The target is the polymerase beta nucleotidyltransferase domain-containing protein of Dissulfurispira thermophila.

Target sequence: MPDKVDIFRHMKDNLSSAEIPAEIVAVYLYGSALEGRLRGDSDIDIAILPSPNVAEDDVLRLISIMEDIVTKKAKEIGLNNKVSVFNLKGRLVSVLLQYSVISNGSLIYELQQLRPYRRAFENYVKSEYFDFIPYYRELTEIRHGKAEV

Starting minibinder: MITRKEMRELFKKAFEEFKKHPSNLEKFEKAMNKYMAISARLLSDDEEVDEADYQAFLAAVEAVVKQ

Backbone model:
């Protein structure tokens, strides 16, 4: 499949601290683009981890900047897909979504000075996910099995 | 105020009450969703939960346990 440029490698090789706002600790690629199954109607799915000092309202500006950056990088390899960026620490983001991004996605950029913060974030998300998953599984069985109490 | 660790213990108690009365599935789901969203904003067990978040979570837990 040499006729498709690997968007993961392109992004990883071409995102740098010169372009990325200093308030962004990490950027992840996830979803269909990561697995080489990007369709013309699919989004390029991006998640960002902002630094701990950034207020949520300020993150909206960072999202817009990242959308522009990733859109330009995608166009460099012939992709015009819509770019979807979200804040991993956003008010509506659950631990399940956080875990999916860090487990199934790939890190395409990190601010090296804050690598310990990123690692702590990932470790906390994994720990919380594994503490929570037994309850989620039991709830799912009750819902599908018509709750045998 | 409550920490993430203490909030998790309240969640566990709500789950045990829900198992006694499974007709409360939708109420328990609401409490679970609030727990997950609040926990996602924290970075450690010792971090205190925002007061508005705690009150919303507590209200959801009470709806499960009061039957």
């Amino acid at each position: 499949m040499p006729d498709k440029v690997d968007i993961f490698r392109h992004m990883k090789d071409n995102l740098s601290s010169a372009e990325i706002p200093a308030e962004i600790v990490a950027v992840y690629l996830y979803g269909s683009a990561l697995e080489g199954r990007l369709r013309g109607d699919s989004d390029i799915d991006i998640a960002i981890l902002p630094s701990p000092n950034v207020a949520e309202d300020d993150v909206l500006r960072l999202i817009s900047i990242m959308e522009d950056i990733v859109t330009k990088k995608a166009k460099e390899i012939g992709l015009n897909n819509k770019v979807s960026v979200f804040n991993l620490k956003g008010r509506l983001v659950s631990v399940l979504l956080q875990y999916s991004v860090i487990s199934n996605g790939s890190l395409i950029y990190e601010l090296q000075q804050l690598r310990p913060y990123r690692r702590a974030f990932e470790n906390y998300v994994k720990s919380e996910y594994f503490d929570f998953i037994p309850y989620y599984r039991e709830l799912t069985e009750i819902r599908h099995g018509k709750a045998e109490v | 105020m409550i920490t993430r660790k203490e909030m998790r213990e309240l969640f566990k108690k709500a789950f045990e009450e829900f198992k006694k009365h499974p007709s409360n599935l939708e109420k328990f789901e609401k409490a679970m969703n609030k727990y997950m969203a609040i926990s996602a904003r924290l970075l450690s067990d010792d971090e205190e939960v925002d007061e508005a978040d705690y009150q919303a979570f507590l209200a959801a837990v009470e709806a499960v346990v009061k039957q």

Every structure and binding outcome here is a computed prediction, with no measurement behind it.

What does F11K/F15R do to the starting design? In the binder's first helix, Phe11 rests against the target's Phe132 and Tyr135, and Phe15 against its Tyr135 and Glu138.

Result: Predicted affinity falls, and the starting design remains the current lead. No reliable bound structure emerges. Charged side chains are probably poor replacements for rings covering a largely aromatic surface.

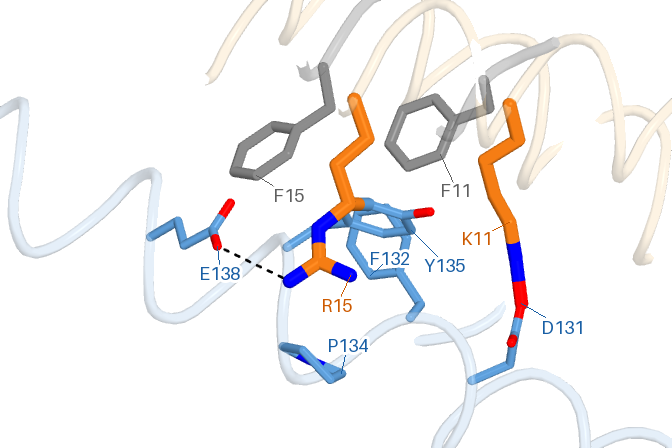
F11K/F15R near target Phe132, Tyr135 and Glu138, with old side chains gray, new ones orange and target residues blue. These views use one predicted model apiece and draw its polar contacts as dashes; the discussion ignores those that don't recur across predictions.

What about F11N/F15M, which puts uncharged residues in place of the same rings facing target Phe132, Tyr135 and Glu138?

Result: The pair is predicted to weaken binding and is dropped. Again the binder cannot be placed with confidence. This suggests that losing the rings matters beyond any effect of charge, though neither round separates the two positions.

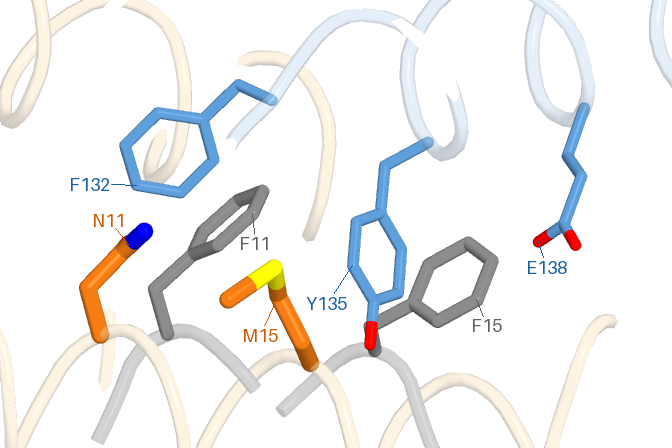
F11N/F15M beside target Phe132, Tyr135 and Glu138.

How does E48L fare? The binder's Glu48 sits in a loop and has no lasting contact with the target.

Result: Predicted affinity is about the same, and the swap is not kept. Leucine finds no steady partner either. A salt bridge appears between binder Asp53 and target Arg91, without evident benefit.

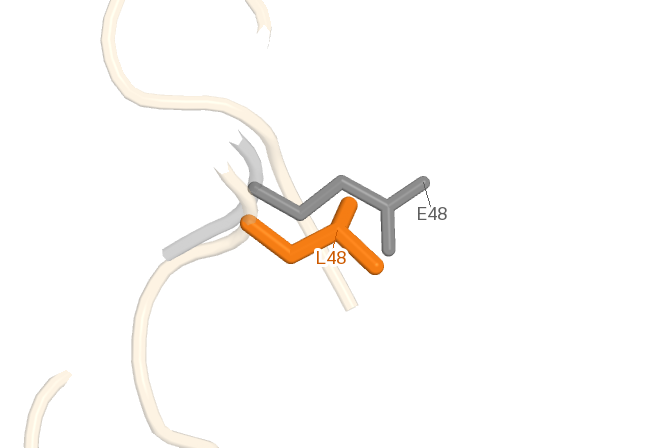
E48L, with no target residue near enough to draw.

What comes of A37L/L43N? Ala37, in the binder's second helix, only grazes target Val93, while binder loop residue Leu43 lies against target Tyr117 and Phe121.

Result: Predicted affinity rises, and this becomes the current lead. Leu37 reaches the target's Leu92, Val93 and Ser94, and Asn43 hydrogen-bonds to its Lys89. Fuller coverage of that target loop, the new polar bond, or both may account for the gain.

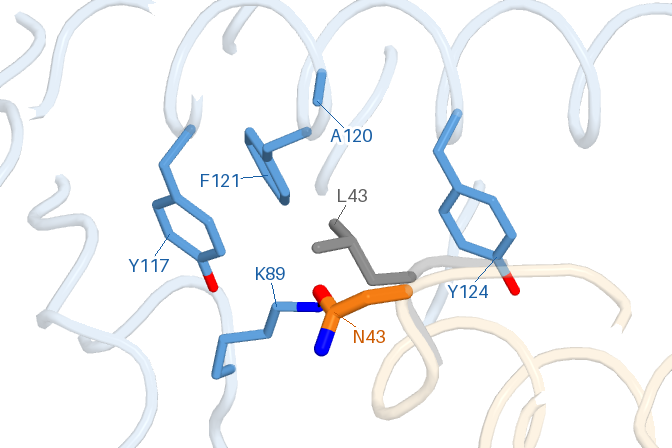
L43N among target Lys89, Tyr117 and Phe121.

What happens with A40V/N43I? Binder Ala40 nestles against target Ser94 and Val95, its backbone hydrogen-bonding to Lys89 and Gln98. Binder Asn43 also bonds to that lysine.

Result: These swaps are predicted to weaken binding, so the current lead stands. Val40 touches target Lys89, Val93, Ser94 and Gln98, and Ile43 meets target Tyr117, Ala120 and Phe121. Neither hydrogen-bonds to Lys89, and binder Ser39 loses its bonds to target Tyr124. The added nonpolar contact apparently does not repay those losses.

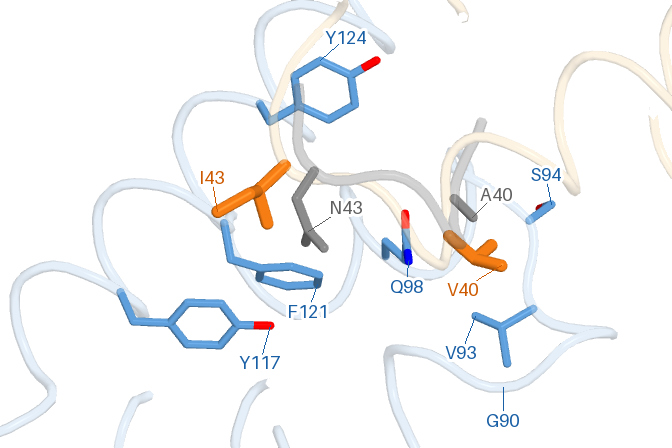
A40V/N43I with target Val93, Ser94, Gln98, Tyr117 and Phe121.

What is the effect of F18E/E29H? The binder's Phe18, in the first helix, covers target Leu139 and Ile142. Its Glu29, in the second, touches target Leu139 and forms a salt bridge with Arg143.

Result: Predicted affinity falls, and both swaps are discarded. Glu18 holds no steady contact, while His29 leans on target Leu139 and Arg143 without a salt bridge. Uncovering a hydrophobic patch is a plausible cost, although this round cannot apportion the loss.

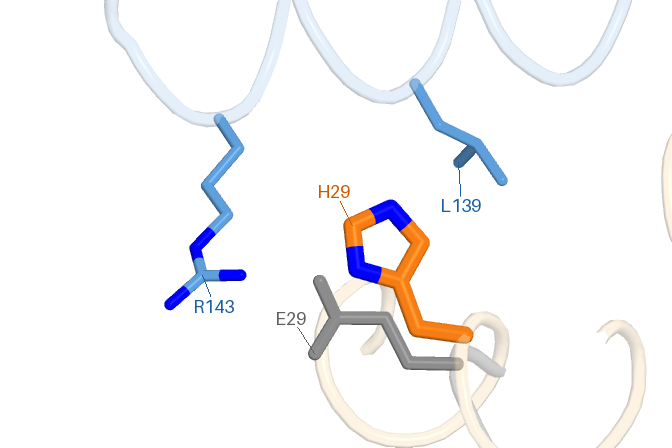
E29H beside target Leu139 and Arg143.

How about E29D/N43L? It shortens the binder glutamate that meets target Leu139 and Arg143, and replaces the asparagine bonded to target Lys89.

Result: Binding is predicted to weaken, leaving the current lead in place. Asp29 keeps the salt bridge but leaves target Leu139. Leu43 returns to target Tyr117 and Phe121, giving up the Lys89 bond. Asn43 has now arrived in a gain and departed in two losses, which hints that it is preferred, though it never changes alone.

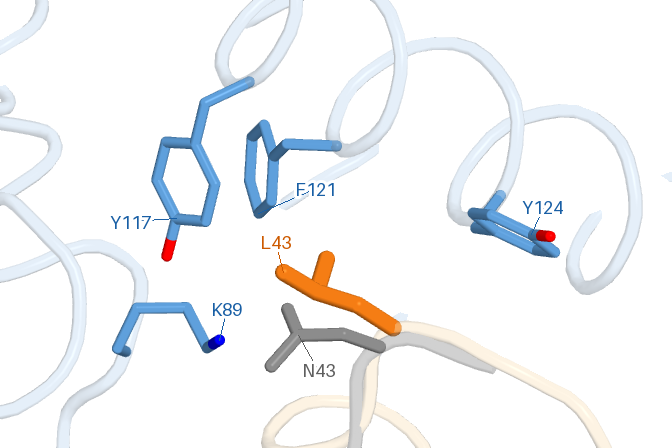
N43L among target Lys89, Tyr117 and Phe121.

What does F28M do? Phe28, in the binder's second helix, presses on target Leu139.

Result: Predicted affinity rises sharply, and Met28 joins the current lead. It still touches target Leu139, which binder Phe15 now reaches too, while binder Met32 gains contact with target Tyr135. A slimmer, flexible side chain may let its neighbours settle closer than a rigid ring does.

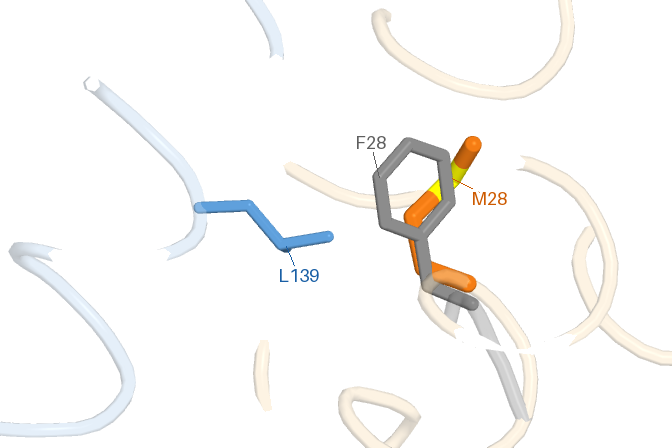
F28M next to target Leu139.

What follows from F18W/M28W? Both binder residues touch target Leu139, and Phe18 also meets target Ile142.

Result: The pair is predicted to weaken binding and is set aside. The tryptophans keep the same partners, but binder Phe15 loses its contact with Leu139. The large rings probably crowd this cluster.

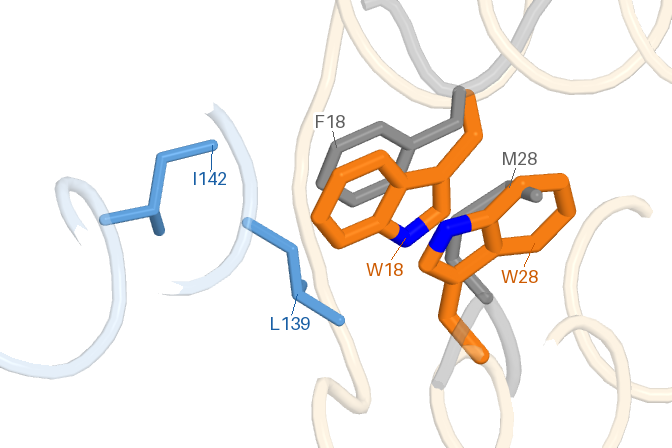
F18W/M28W with target Leu139 and Ile142.

How does R8F fare? In the current lead, Arg8 of the first helix forms a salt bridge with target Glu128.

Result: This swap is predicted to strengthen binding and is carried forward. Phe8 lies against target Asp131 and Tyr135, likely extending the aromatic patch. Binder Arg4 still pairs with target Glu128 and now also with Asp131, which may make the lost charge easy to spare.

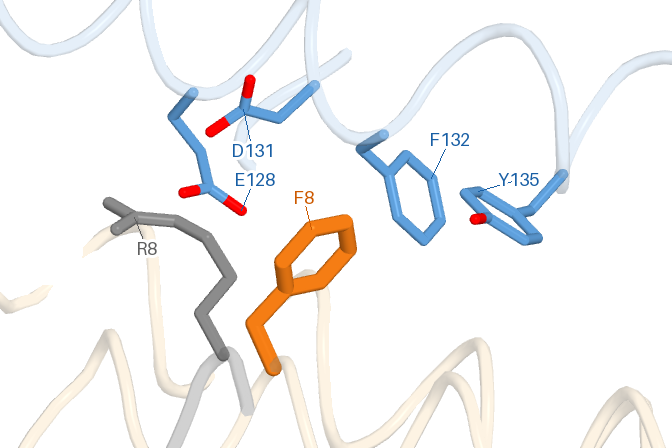
R8F near target Glu128, Asp131, Phe132 and Tyr135.

What happens with L37T, at the binder leucine spanning target Leu92, Val93 and Ser94?

Result: Predicted affinity holds level, and Leu37 stays. Threonine retains the target's Leu92 and Ser94 but not Val93, so a large hydrophobic side chain seems optional here.

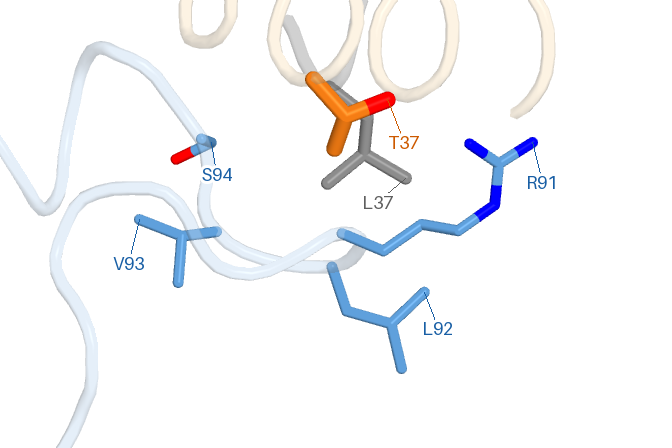
L37T beside target Leu92, Val93 and Ser94.

What about P22H/L42T, both in binder loops? Pro22 just brushes target Lys146, and Leu42 hydrogen-bonds through its backbone to target Lys89.

Result: There is no clear change in predicted binding, and neither swap is kept. His22 touches target Ile142, while Thr42 keeps the backbone bond and adds a hydrogen bond to target Tyr124. Binder Arg4 loses its salt bridge to target Asp131, perhaps offsetting the additions.

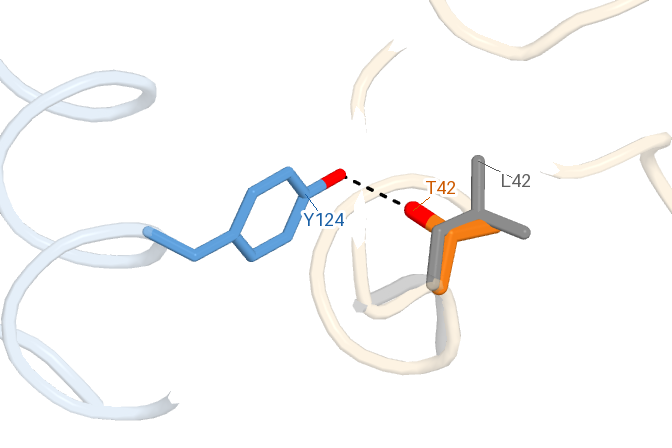
L42T next to target Tyr124.

What does L42M do at that same binder position, whose backbone bonds to target Lys89?

Result: Predicted affinity hardly moves, so the current lead is unchanged. Met42 makes the same bond, as expected of a contact that does not use the side chain.

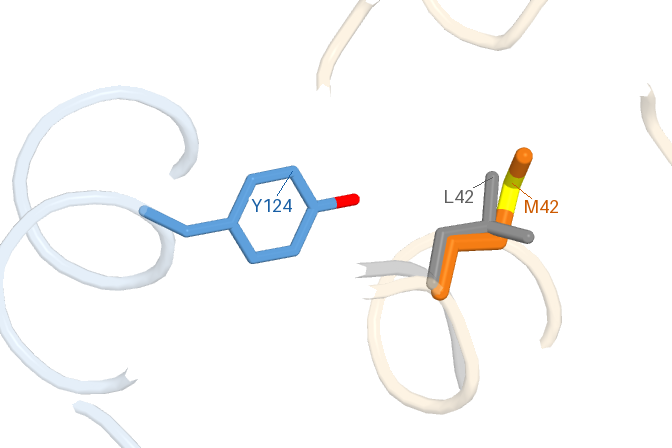
L42M next to target Tyr124.

What is the effect of E29A, which trims the binder glutamate touching target Leu139 and paired with Arg143?

Result: Predicted binding is about equal, and Glu29 is retained. Alanine scarcely reaches either partner, but binder Glu26 takes up a salt bridge with target Arg143, possibly compensating. This tolerance suggests, without proving it, that the earlier losses involving position 29 owe more to the accompanying swaps.

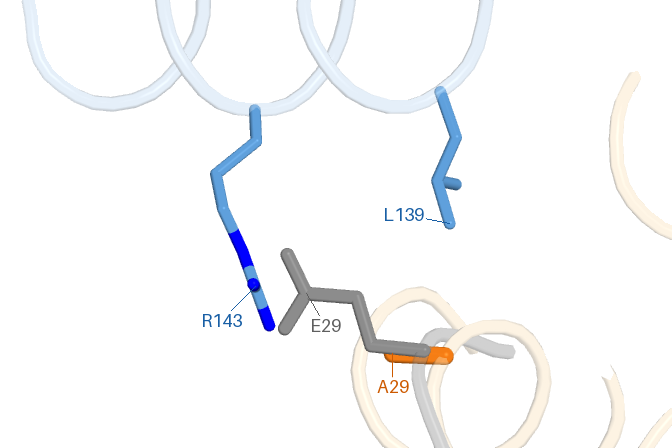
E29A beside target Leu139 and Arg143.

How does P22D fare, at the binder loop proline that skims target Lys146?

Result: Predicted affinity stays much the same, and the swap is left out. Asp22 forms a salt bridge with the lysine. Such pairs at an interface's rim often add little, perhaps because water already satisfies both charges.

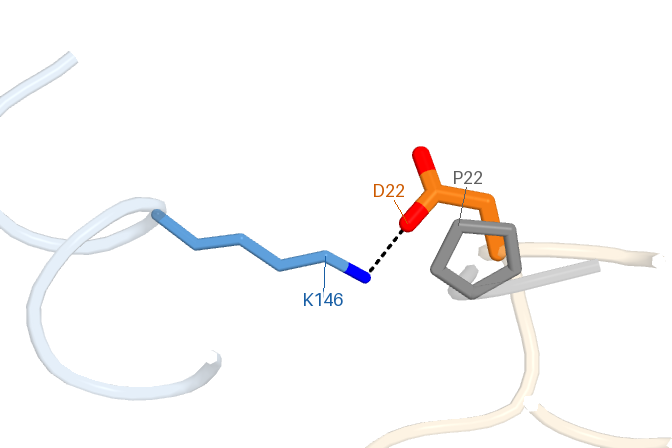
P22D next to target Lys146.

What comes of R41Y? At the end of the binder's second helix, Arg41 hydrogen-bonds to the target backbone at Lys89, Gly90, Arg91 and Val93 and rests on Arg91. Its own backbone also bonds to Lys89.

Result: Predicted affinity falls, and Arg41 stays. Tyr41 keeps only the bond from its own backbone, and binder Met36 loses its contacts with target Val95 and Tyr136. Tyrosine probably cannot match arginine's fan of hydrogen-bond donors, which suits a loop lined with carbonyl oxygens.

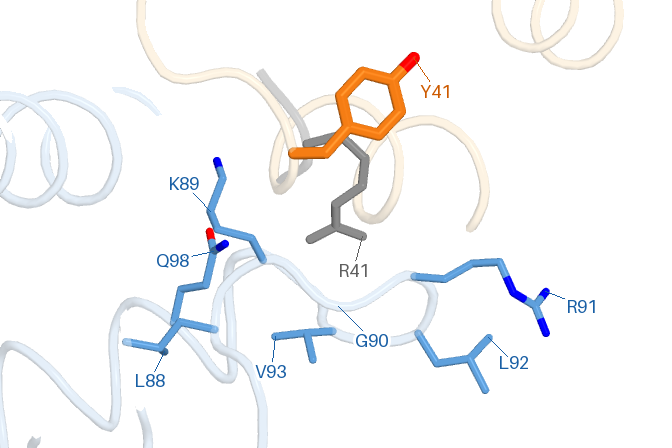
R41Y with target Lys89, Gly90, Arg91 and Val93.

What happens with M28L/L37I? Binder Met28 touches target Leu139, and binder Leu37 covers target Leu92, Val93 and Ser94.

Result: The pair leaves predicted affinity about where it is and is not adopted. Leu28 keeps the Leu139 contact, whereas Ile37 only grazes the target loop. Unless opposing effects cancel, position 28 seems to accept another nonaromatic hydrophobic residue, and position 37 again looks tolerant.

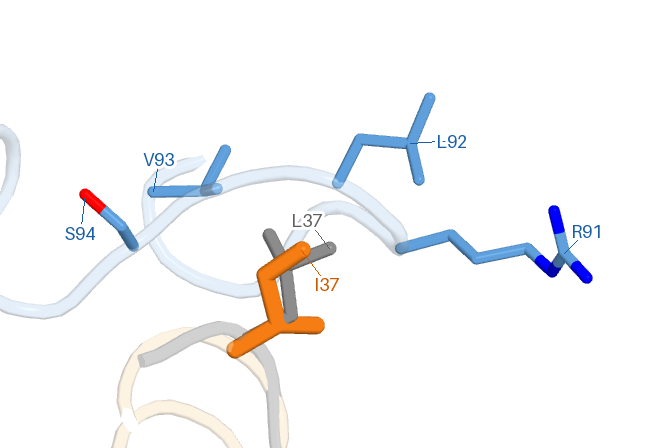
L37I near target Arg91, Leu92, Val93 and Ser94.

What does R4K/L42Y do? Arg4, early in the binder's first helix, lies against target Glu128 and forms salt bridges with it and Asp131. Binder Leu42 has its backbone bond to target Lys89.

Result: The swaps are predicted to strengthen binding, and both enter the current lead. Lys4 keeps the Glu128 bridge and rests on target Tyr124, while Tyr42 preserves the backbone bond. Binder Phe8 now reaches target Phe132, and binder Asn43 hydrogen-bonds to target Tyr117. A better fit nearby may be responsible, but the contacts do not show which swap matters.

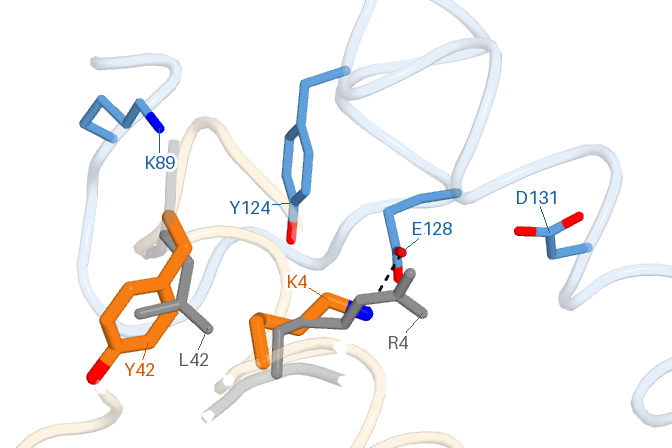
R4K/L42Y with target Lys89, Tyr124, Glu128 and Asp131.

Which design is best overall? It carries R4K/R8F/F28M/A37L/L42Y/L43N, and its predicted binding is far stronger than that of the starting design.

Final sequence: MITKKEMFELFKKAFEEFKKHPSNLEKMEKAMNKYMLISARYNSDDEEVDEADYQAFLAAVEAVVKQ

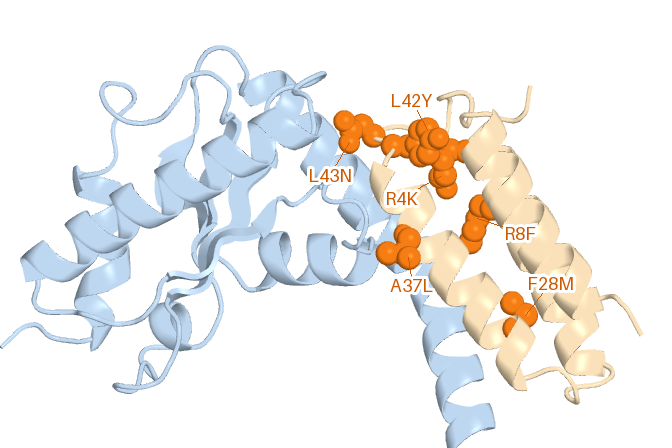
The final complex, with the target pale blue, the binder pale orange and side chains that differ from the start as orange spheres.

What does this target want from a binder? The predictions favor a hydrophobic face over the target's Phe132, Tyr135, Leu139 and Ile142. On the binder, that means phenylalanines at 8, 11, 15 and 18, and methionine or perhaps leucine at 28. Binder Met32 and Met36 also contact this surface, though neither is varied.

Around that face, the predictions favor polar anchors: binder Arg41 for the backbone of the target's Lys89 to Val93 loop, probably Asn43 for target Lys89 and Tyr117, and a positive residue at 4 opposite target Glu128. Binder positions 22, 37, 42 and 48 appear tolerant, and 29 accepts alanine.

They argue against replacing the rings at 11, 15 and 18 with charged or polar residues, against aromatic bulk at 28, and against tyrosine at 41. Valine at 40 and hydrophobic residues at 43 also look unfavorable, although that evidence comes only from paired swaps.